# Side-chain substitutions in a minibinder for an LmbE family protein

The target was an LmbE family protein from Bacteroidota.

Target sequence: MTHSLANYLHEDPLPIDARALGKTLVLAPHPDDESLGCGGTLALLRQADYPVHVVFVSDGTQSHPNSPTYPADRLRDLREAEARAALVELGIPEAMSTFLRLPDRAVPVAGAPGFNEQAAALAEQIQSFRPTTVLVPYERDPHPDHRATYQLLDEALKAVPTRPRVLEYLIWLWELGRPDDLPKPNERIVLKIDIHTAVEQKNRAIQAHQSQVTRLINDDPSAFYLSPELLSHFDMPYELFVEKVIDGH

Starting binder sequence: QKILTKAEKAEMAALRKEAKAYEKRFKELRVDLNENGSLSEKERAEIKEEMLDILYNLHMIDVEIASIQQ

The two are predicted to dock like this:
């Protein structure tokens, strides 16, 4: 029955082709979100020669906050290297990634110090890259950095003259969503992209995040790892996105 | 940048203290999930639900602090 939440999202999604997204910008609040939520779609876009740029918002250093062998700076460098390896598996060139290096758990919400500066920087990147589609975590995805990242995008788009399509990918909603976190009726449409030909690329990209999928760092009892249960939500031959319904478009 | 009143500074300090307590509790719950091999499936689900509550409360604290600063 978490279960009815999952049934709702899977019951009647509108199929679309990955190529409909075109030139795509991805916001990943933590290294690995891009592979979990979007990896198959990104692989398909790259196979079709569409440009894809990934912006990693935070440095992910709260996954192992108490590791004596991987203090924050070293963990950040490791997670950036893992993210670059994941992008290689997805066919995304190194030049098509940006690391903002905000501290994990400290992505600003609207009104917080640094929010306006980060939103303005994101707007400049969007105007420079000129994506037709932006992928961002779902607005009410349970993790605070995911909620804050959506708010950053929402503010940035106010300064962008040609508004891209926005598709929202799902991470924590699968395990941790509450009824109030789910899209309301008629608020969003659920989209499905078939990724069956890209599942192996997606899985290699997920596995490139070694510190998150293995016990590579095993000296922190408080560490976060991607559990088999969580990973099972991303082991489908398709990926789901939600898109906000905007009247008058 | 807003100049905060004495009352507002005290309110923010209390919120930051509350956030630190939630962050500490969240890490303790992760330790339990990672190292307690005798947890039942029901107990694991209860820990995950508490962790979810913490994440929501941390977000709401961030929103409240930002609201005071505006």
């Amino acid at each position: 029955m978490t279960h009815s939440l999952a049934n709702y999202l899977h019951e009647d999604p509108l199929p679309i082709d990955a190529r409909a997204l075109g030139k795509t910008l991805v916001l990943a609040p933590h290294p690995d979100d891009e592979s979990l939520g979007c990896g198959g779609t990104l692989a398909l876009l790259r196979q079709a020669d569409y440009p894809v740029h990934v912006v990693f918002v935070s440095d992910g250093t709260q996954s192992h906050p108490n590791s004596p062998t991987y203090p924050a700076d070293r963990l950040r460098d490791l997670r950036e290297a893992e993210a670059r390896a994941a992008l290689v598996e997805l066919g995304i060139p190194e030049a098509m990634s940006t690391f903002l290096r905000l501290p994990d758990r400290a992505v600003p919400v609207a009104g917080a110090p640094g929010f306006n500066e980060q939103a303005a920087a994101l707007a400049e990147q969007i105007q420079s890259f000129r994506p037709t589609t932006v992928l961002v975590p779902y607005e009410r995805d349970p993790h605070p950095d995911h909620r804050a990242t959506y708010q950053l995008l929402d503010e940035a788009l106010k300064a962008v003259p040609t508004r891209p399509r926005v598709l929202e990918y799902l991470i924590w909603l699968w395990e941790l969503g509450r009824p109030d976190d789910l899209p309301k009726p008629n608020e969003r449409i659920v989209l499905k992209i078939d990724i069956h030909t890209a599942v192996e690329q997606k899985n290699r990209a997920i596995q490139a995040h070694q510190s998150q999928v293995t016990r590579l760092i095993n000296d922190d009892p408080s560490a976060f790892y991607l559990s088999p249960e969580l990973l099972s939500h991303f082991d489908m031959p398709y990926e789901l996105f939600v898109e906000k319904v905007i009247d008058g478009h | 940048q807003k100049i905060l009143t004495k009352a507002e500074k005290a309110e923010m300090a209390a919120l930051r203290k509350e956030a630190k307590a939630y962050e500490k509790r969240f890490k303790e719950l992760r330790v339990d999930l990672n190292e307690n091999g005798s947890l039942s499936e029901k107990e694991r689900a209860e820990i995950k639900e508490e962790m979810l509550d913490i994440l929501y409360n941390l977000h709401m604290i961030d929103v409240e602090i930002a609201s005071i600063q505006q």

All structures and outcomes described here are model predictions, untested by experiment.

## Around the target's Arg105 and neighbouring loop residues

The first variant put tyrosine in place of the binder's Glu23 and was predicted to bind far worse than the starting design, which served as the template (the best design so far). Glu23, on the first helix, had formed a salt bridge with the target's Arg105. Neutral tyrosine cannot pair charges in this way, which may explain why the variant could not be placed reliably on the target.

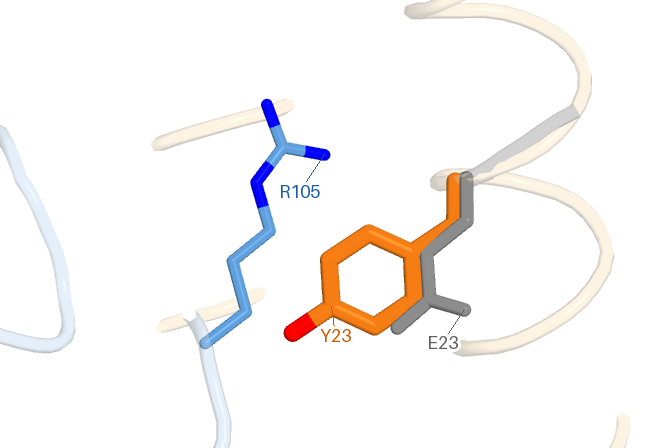
Tyrosine (orange) in place of the binder's Glu23 (gray), with the target's Arg105 (blue). Here and below, any dashes link polar atoms that lie close in one sampled model; the description keeps to bonds found in a majority of the models.

With lysine in place of Glu23 and tyrosine in place of Asn34, modelled binding was far worse than the template's, and no dependable binding geometry emerged. Lysine would be expected to repel the target's Arg105, while Asn34 had hydrogen-bonded to the target backbone at Pro221 and Ala223. Either substitution could have contributed.

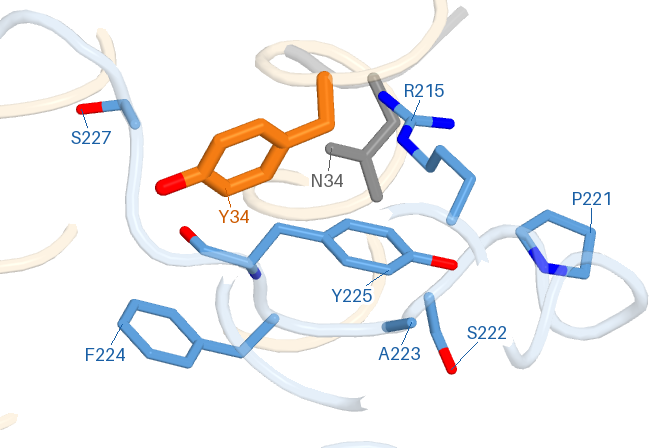
Tyrosine in place of Asn34, overlaid on the template's pose, with target residues including Pro221 and Ala223.

Tryptophan in place of Asp62, on the second helix, made predicted binding far weaker. Aspartate had formed another salt bridge to the target's Arg105 and rested against its Val109, whereas tryptophan only grazed its Ala106. Other contacts were reshuffled, apparently without making up for the missing charge pair.

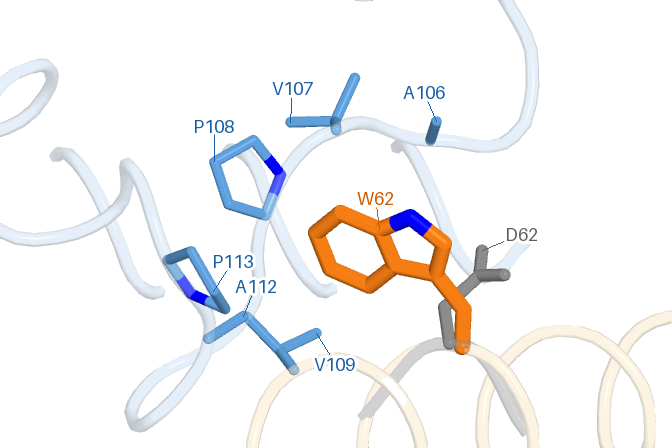
Tryptophan in place of Asp62, with the template overlaid on the new pose, near the target's Ala106 and Val109.

The computed outcome of aspartate in place of Gln69 was a loss of affinity. Glutamine, near the end of the second helix, had lain against the target's Pro113. Aspartate scarcely reached that ring, suggesting that a short, charged side chain suited the spot less well.

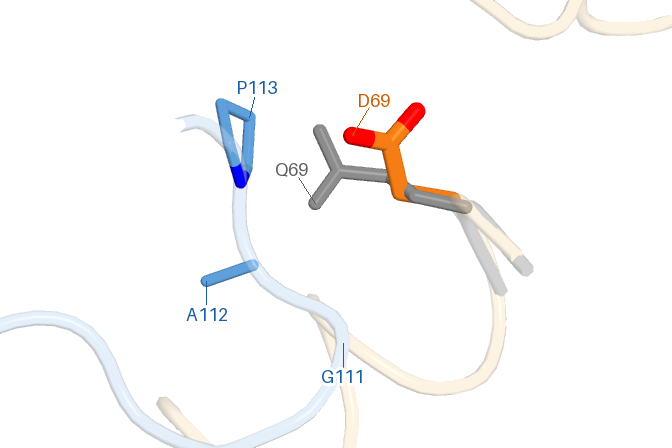
Aspartate in place of Gln69, with the target's Gly111, Ala112 and Pro113.

Predicted affinity with glutamine in place of Leu58 was about unchanged, and the template was retained. Both side chains leaned on the target's Arg105, so this contact did not seem to require a strictly hydrophobic residue.

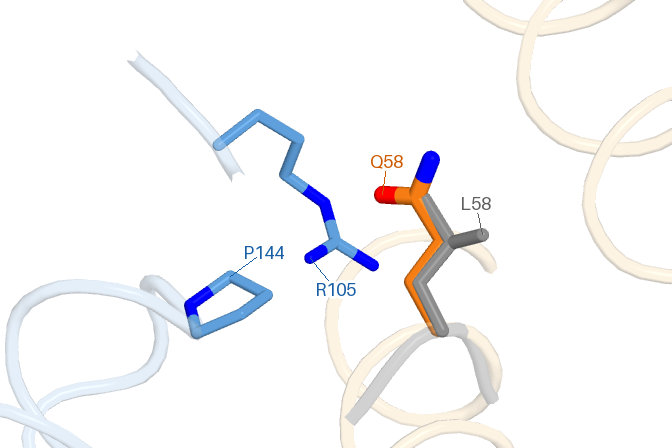
Glutamine in place of Leu58, with the target's Arg105 and Pro144.

## Along the contact faces of both helices

According to the prediction, the variant with threonine in place of Arg30 and tryptophan in place of Asp53 bound far worse than the template. Arg30 had hydrogen-bonded to the target backbone at Gln62 and Ser222 and stretched along its Ser222, Ala223 and Phe224. The shorter threonine kept only the Ser222 contacts. Tryptophan gave up Asp53's salt bridge to the target's Arg178 and found no lasting partner. The binder also shifted, and the two effects could not be separated.

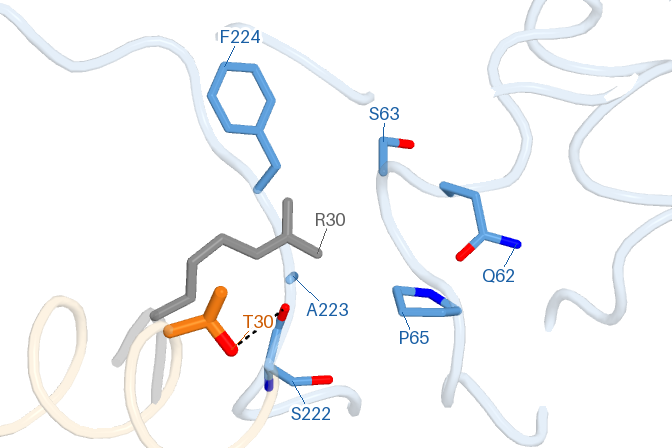
Threonine in place of Arg30, with target residues including Gln62, Ser222 and Phe224.

With glutamate in place of Leu58, the target was engaged far more weakly in the model. Glutamate gained a salt bridge to the target's Arg105, but the binder's Asp62 lost its own. Since the similarly sized glutamine had been tolerated, charge was the likely cause: the new carboxylate seemed to compete for an arginine that already had partners.

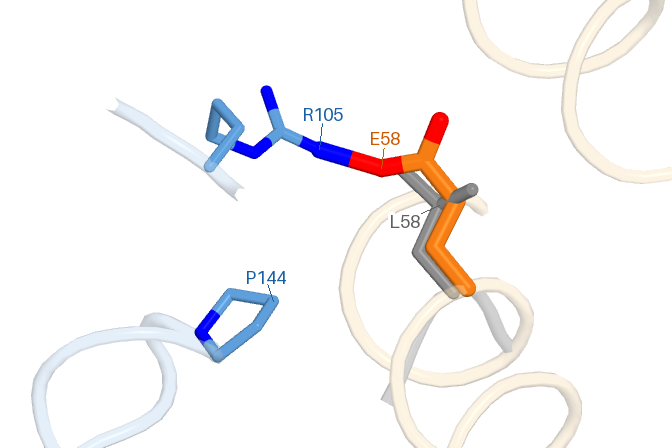
Glutamate in place of Leu58, with the target's Arg105 and Pro144.

Proline in place of Val63, together with methionine in place of Gln69, sharply reduced predicted binding and left the binder's placement uncertain. Val63 had only brushed the target's Val109, while Gln69 had met its Pro113. Proline lacks the backbone amide hydrogen that a helix uses and may have distorted the second helix, although neither substitution was tried alone.

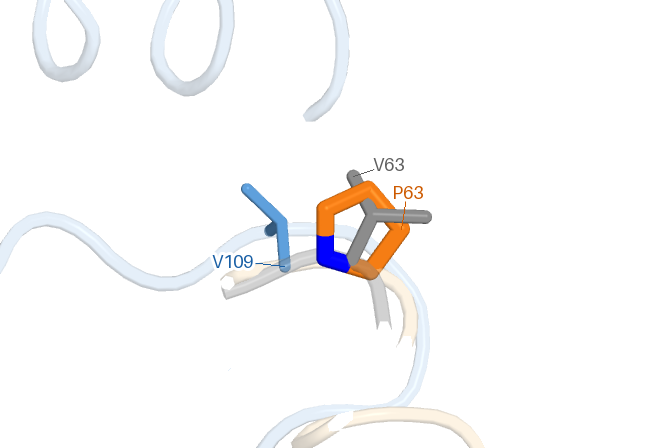
Proline in place of Val63, overlaid on the template's pose, with the target's Val109.

The modelled result of tryptophan in place of Asp53 and leucine in place of His59 was a large loss, with no trustworthy arrangement of the complex. Asp53 had paired with the target's Arg178, and His59 had sat against its Pro144 and Arg147. Both variants carrying Trp53 thus fared badly, but each had another substitution that could have been responsible.

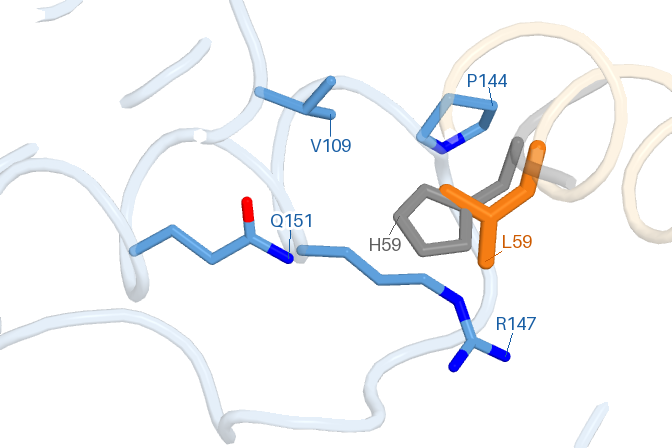
Leucine in place of His59, overlaid on the template's pose, with the target's Val109, Pro144, Arg147 and Gln151.

Expected affinity with proline in place of Glu23 fell steeply. The binder adopted a different pose, in which position 23 met the target's Ser222 and Phe224 instead of its Arg105. Proline may have strained the helix, but every replacement of Glu23 had done badly, pointing to the lost negative charge as a shared cause.

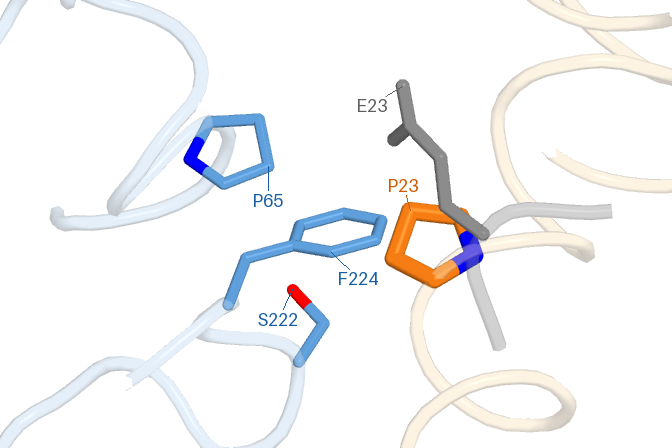
Proline in place of Glu23, with the template overlaid on the new pose, near the target's Pro65, Ser222 and Phe224.

The variant with tryptophan in place of Val31 was predicted to bind far worse than the template. Valine had fitted against the target's Pro221 and Ser222, while tryptophan met Pro221 and Ala223. Despite gains elsewhere, the binder's Asn34 lost its hydrogen bond to Pro221, and its Arg30 no longer packed against Ser222. The bulky ring probably disturbed its neighbours' fit along this target loop.

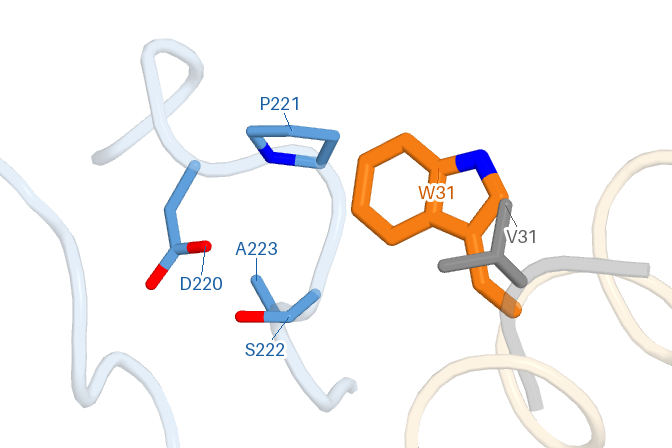
Tryptophan in place of Val31, with the template overlaid on the new pose, near the target's Asp220 to Ala223.

With arginine in place of Ala66, computed binding was far poorer, and the variant had no well-defined position on the target. Alanine's methyl group had nestled against the target's Gly111 and Ala112, a close approach that probably left little room for a long, charged side chain.

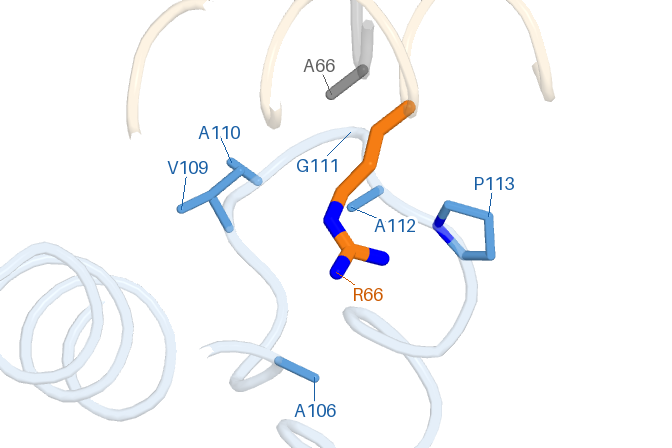
Arginine in place of Ala66, with target residues including Gly111 and Ala112.

Phenylalanine in place of Leu52, combined with tyrosine in place of His59, improved predicted binding, and this variant became the template. Tyrosine kept histidine's contacts with the target's Pro144 and Arg147, reached its Val109 and hydrogen-bonded to its Gln151. Phenylalanine touched only the target's Leu176, where leucine had also met Pro142 and Arg178. The longer, hydroxyl-tipped ring at position 59 was a plausible source of the gain, but no variant isolated it.

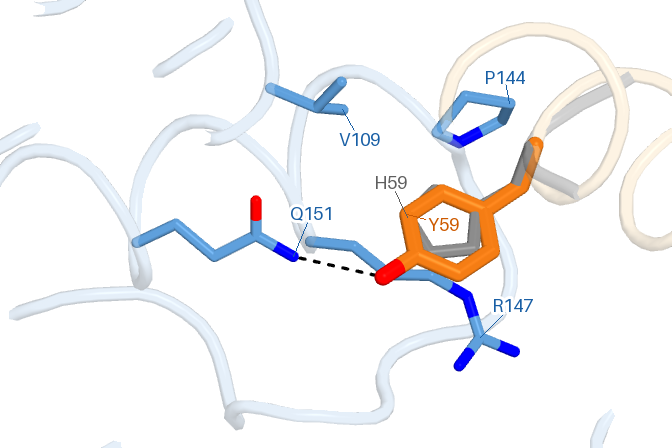
Tyrosine in place of His59, with the target's Val109, Pro144, Arg147 and Gln151.

## Near the target's Phe224, Leu176 and amino terminus

The predicted outcome of tyrosine in place of Arg30 was essentially no change from the new template, so arginine stayed. Tyrosine lay against the target's Phe224 and Tyr225, exchanging arginine's hydrogen bonds for others to the target backbone at Tyr225 and Ser227. The binder shifted, and its Val31 lost contact with the target's Pro221 and Ser222. Gains and losses appeared to cancel.

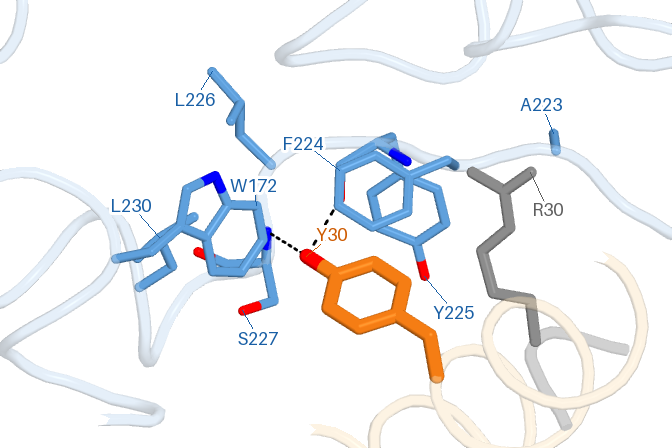
Tyrosine in place of Arg30, with target residues including Phe224, Tyr225 and Ser227.

Computed affinity with glycine in place of Phe52 improved, making this variant the template. Glycine only skimmed the target's Leu176 and Arg178, so its own contacts did not explain the gain. Elsewhere, the binder's Glu35 and Arg44 formed salt bridges with the target's Arg215 and Glu229, respectively, and the binder's Lys48 met the target's Glu175. The binder's Arg30 and Val31 gave up some contacts. Removing the ring that had rested on Leu176 may have let surrounding side chains settle more favorably.

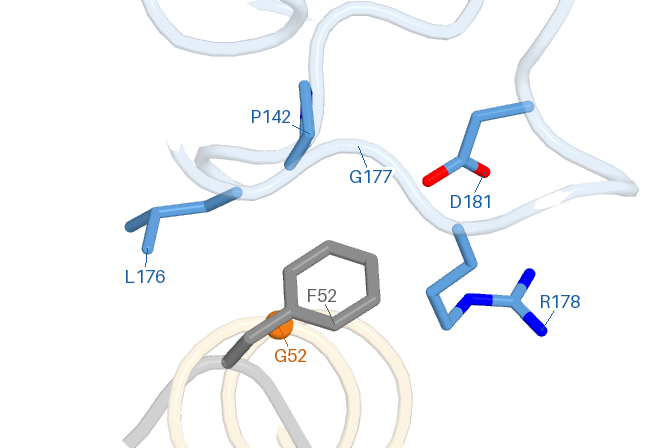
Glycine in place of Phe52, with target residues including Pro142, Leu176 and Arg178.

According to the prediction, the variant with leucine in place of Glu41 bound about as well as the template, and it was not carried forward. Glutamate, early in the second helix, had made only glancing contact with the target's His3, and leucine had no consistent partner. The position seemed to contribute little with either side chain.

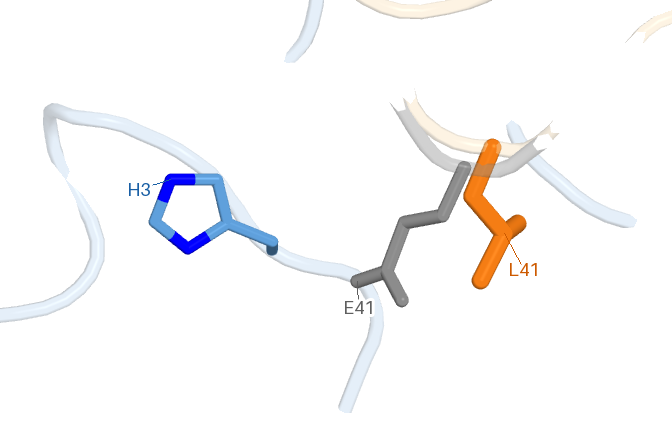
Leucine in place of Glu41, with the target's His3.

## The interface as a whole

The best design carried glycine in place of the original Leu52 and tyrosine in place of His59. It was predicted to bind far better than the starting design, with a confidently modelled interface.

Final binder sequence: QKILTKAEKAEMAALRKEAKAYEKRFKELRVDLNENGSLSEKERAEIKEEMGDILYNLYMIDVEIASIQQ

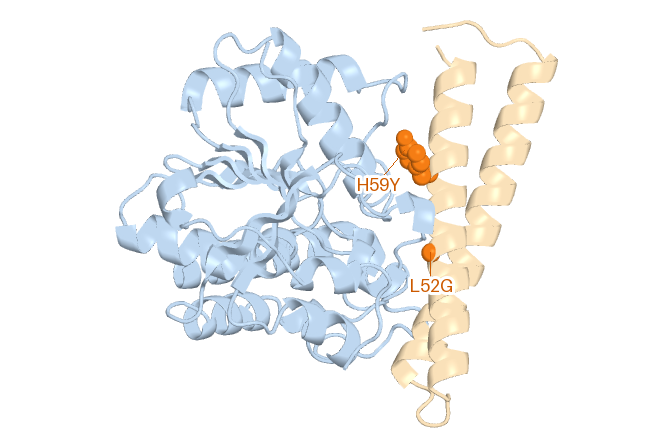
The final complex, with the target in pale blue, the binder in pale orange and the substituted positions 52 and 59 as orange spheres.

The predictions favored acidic side chains at binder positions 23 and 62, both paired with the target's Arg105, and a neutral neighbour at 58. Along the target's loop from Gly111 to Pro113, they preferred the binder's small Ala66 to arginine and its Gln69 to aspartate. The best combination set the binder's Tyr59 against the target's Pro144, Arg147 and Gln151, with glycine rather than phenylalanine at 52.

Beside the target's Ser222 and Phe224, the models favored a compact valine at binder position 31 and accepted arginine or tyrosine at 30. The binder's Glu35, Arg44 and Lys48 supplied complementary charges for the target's Arg215 and Glu229. The predictions argued against removing or competing with the salt bridges to the target's Arg105, and against bulk at binder positions 31 and 66. Proline within either helix and tryptophan at 53 also looked best avoided, though their effects were entangled with other changes.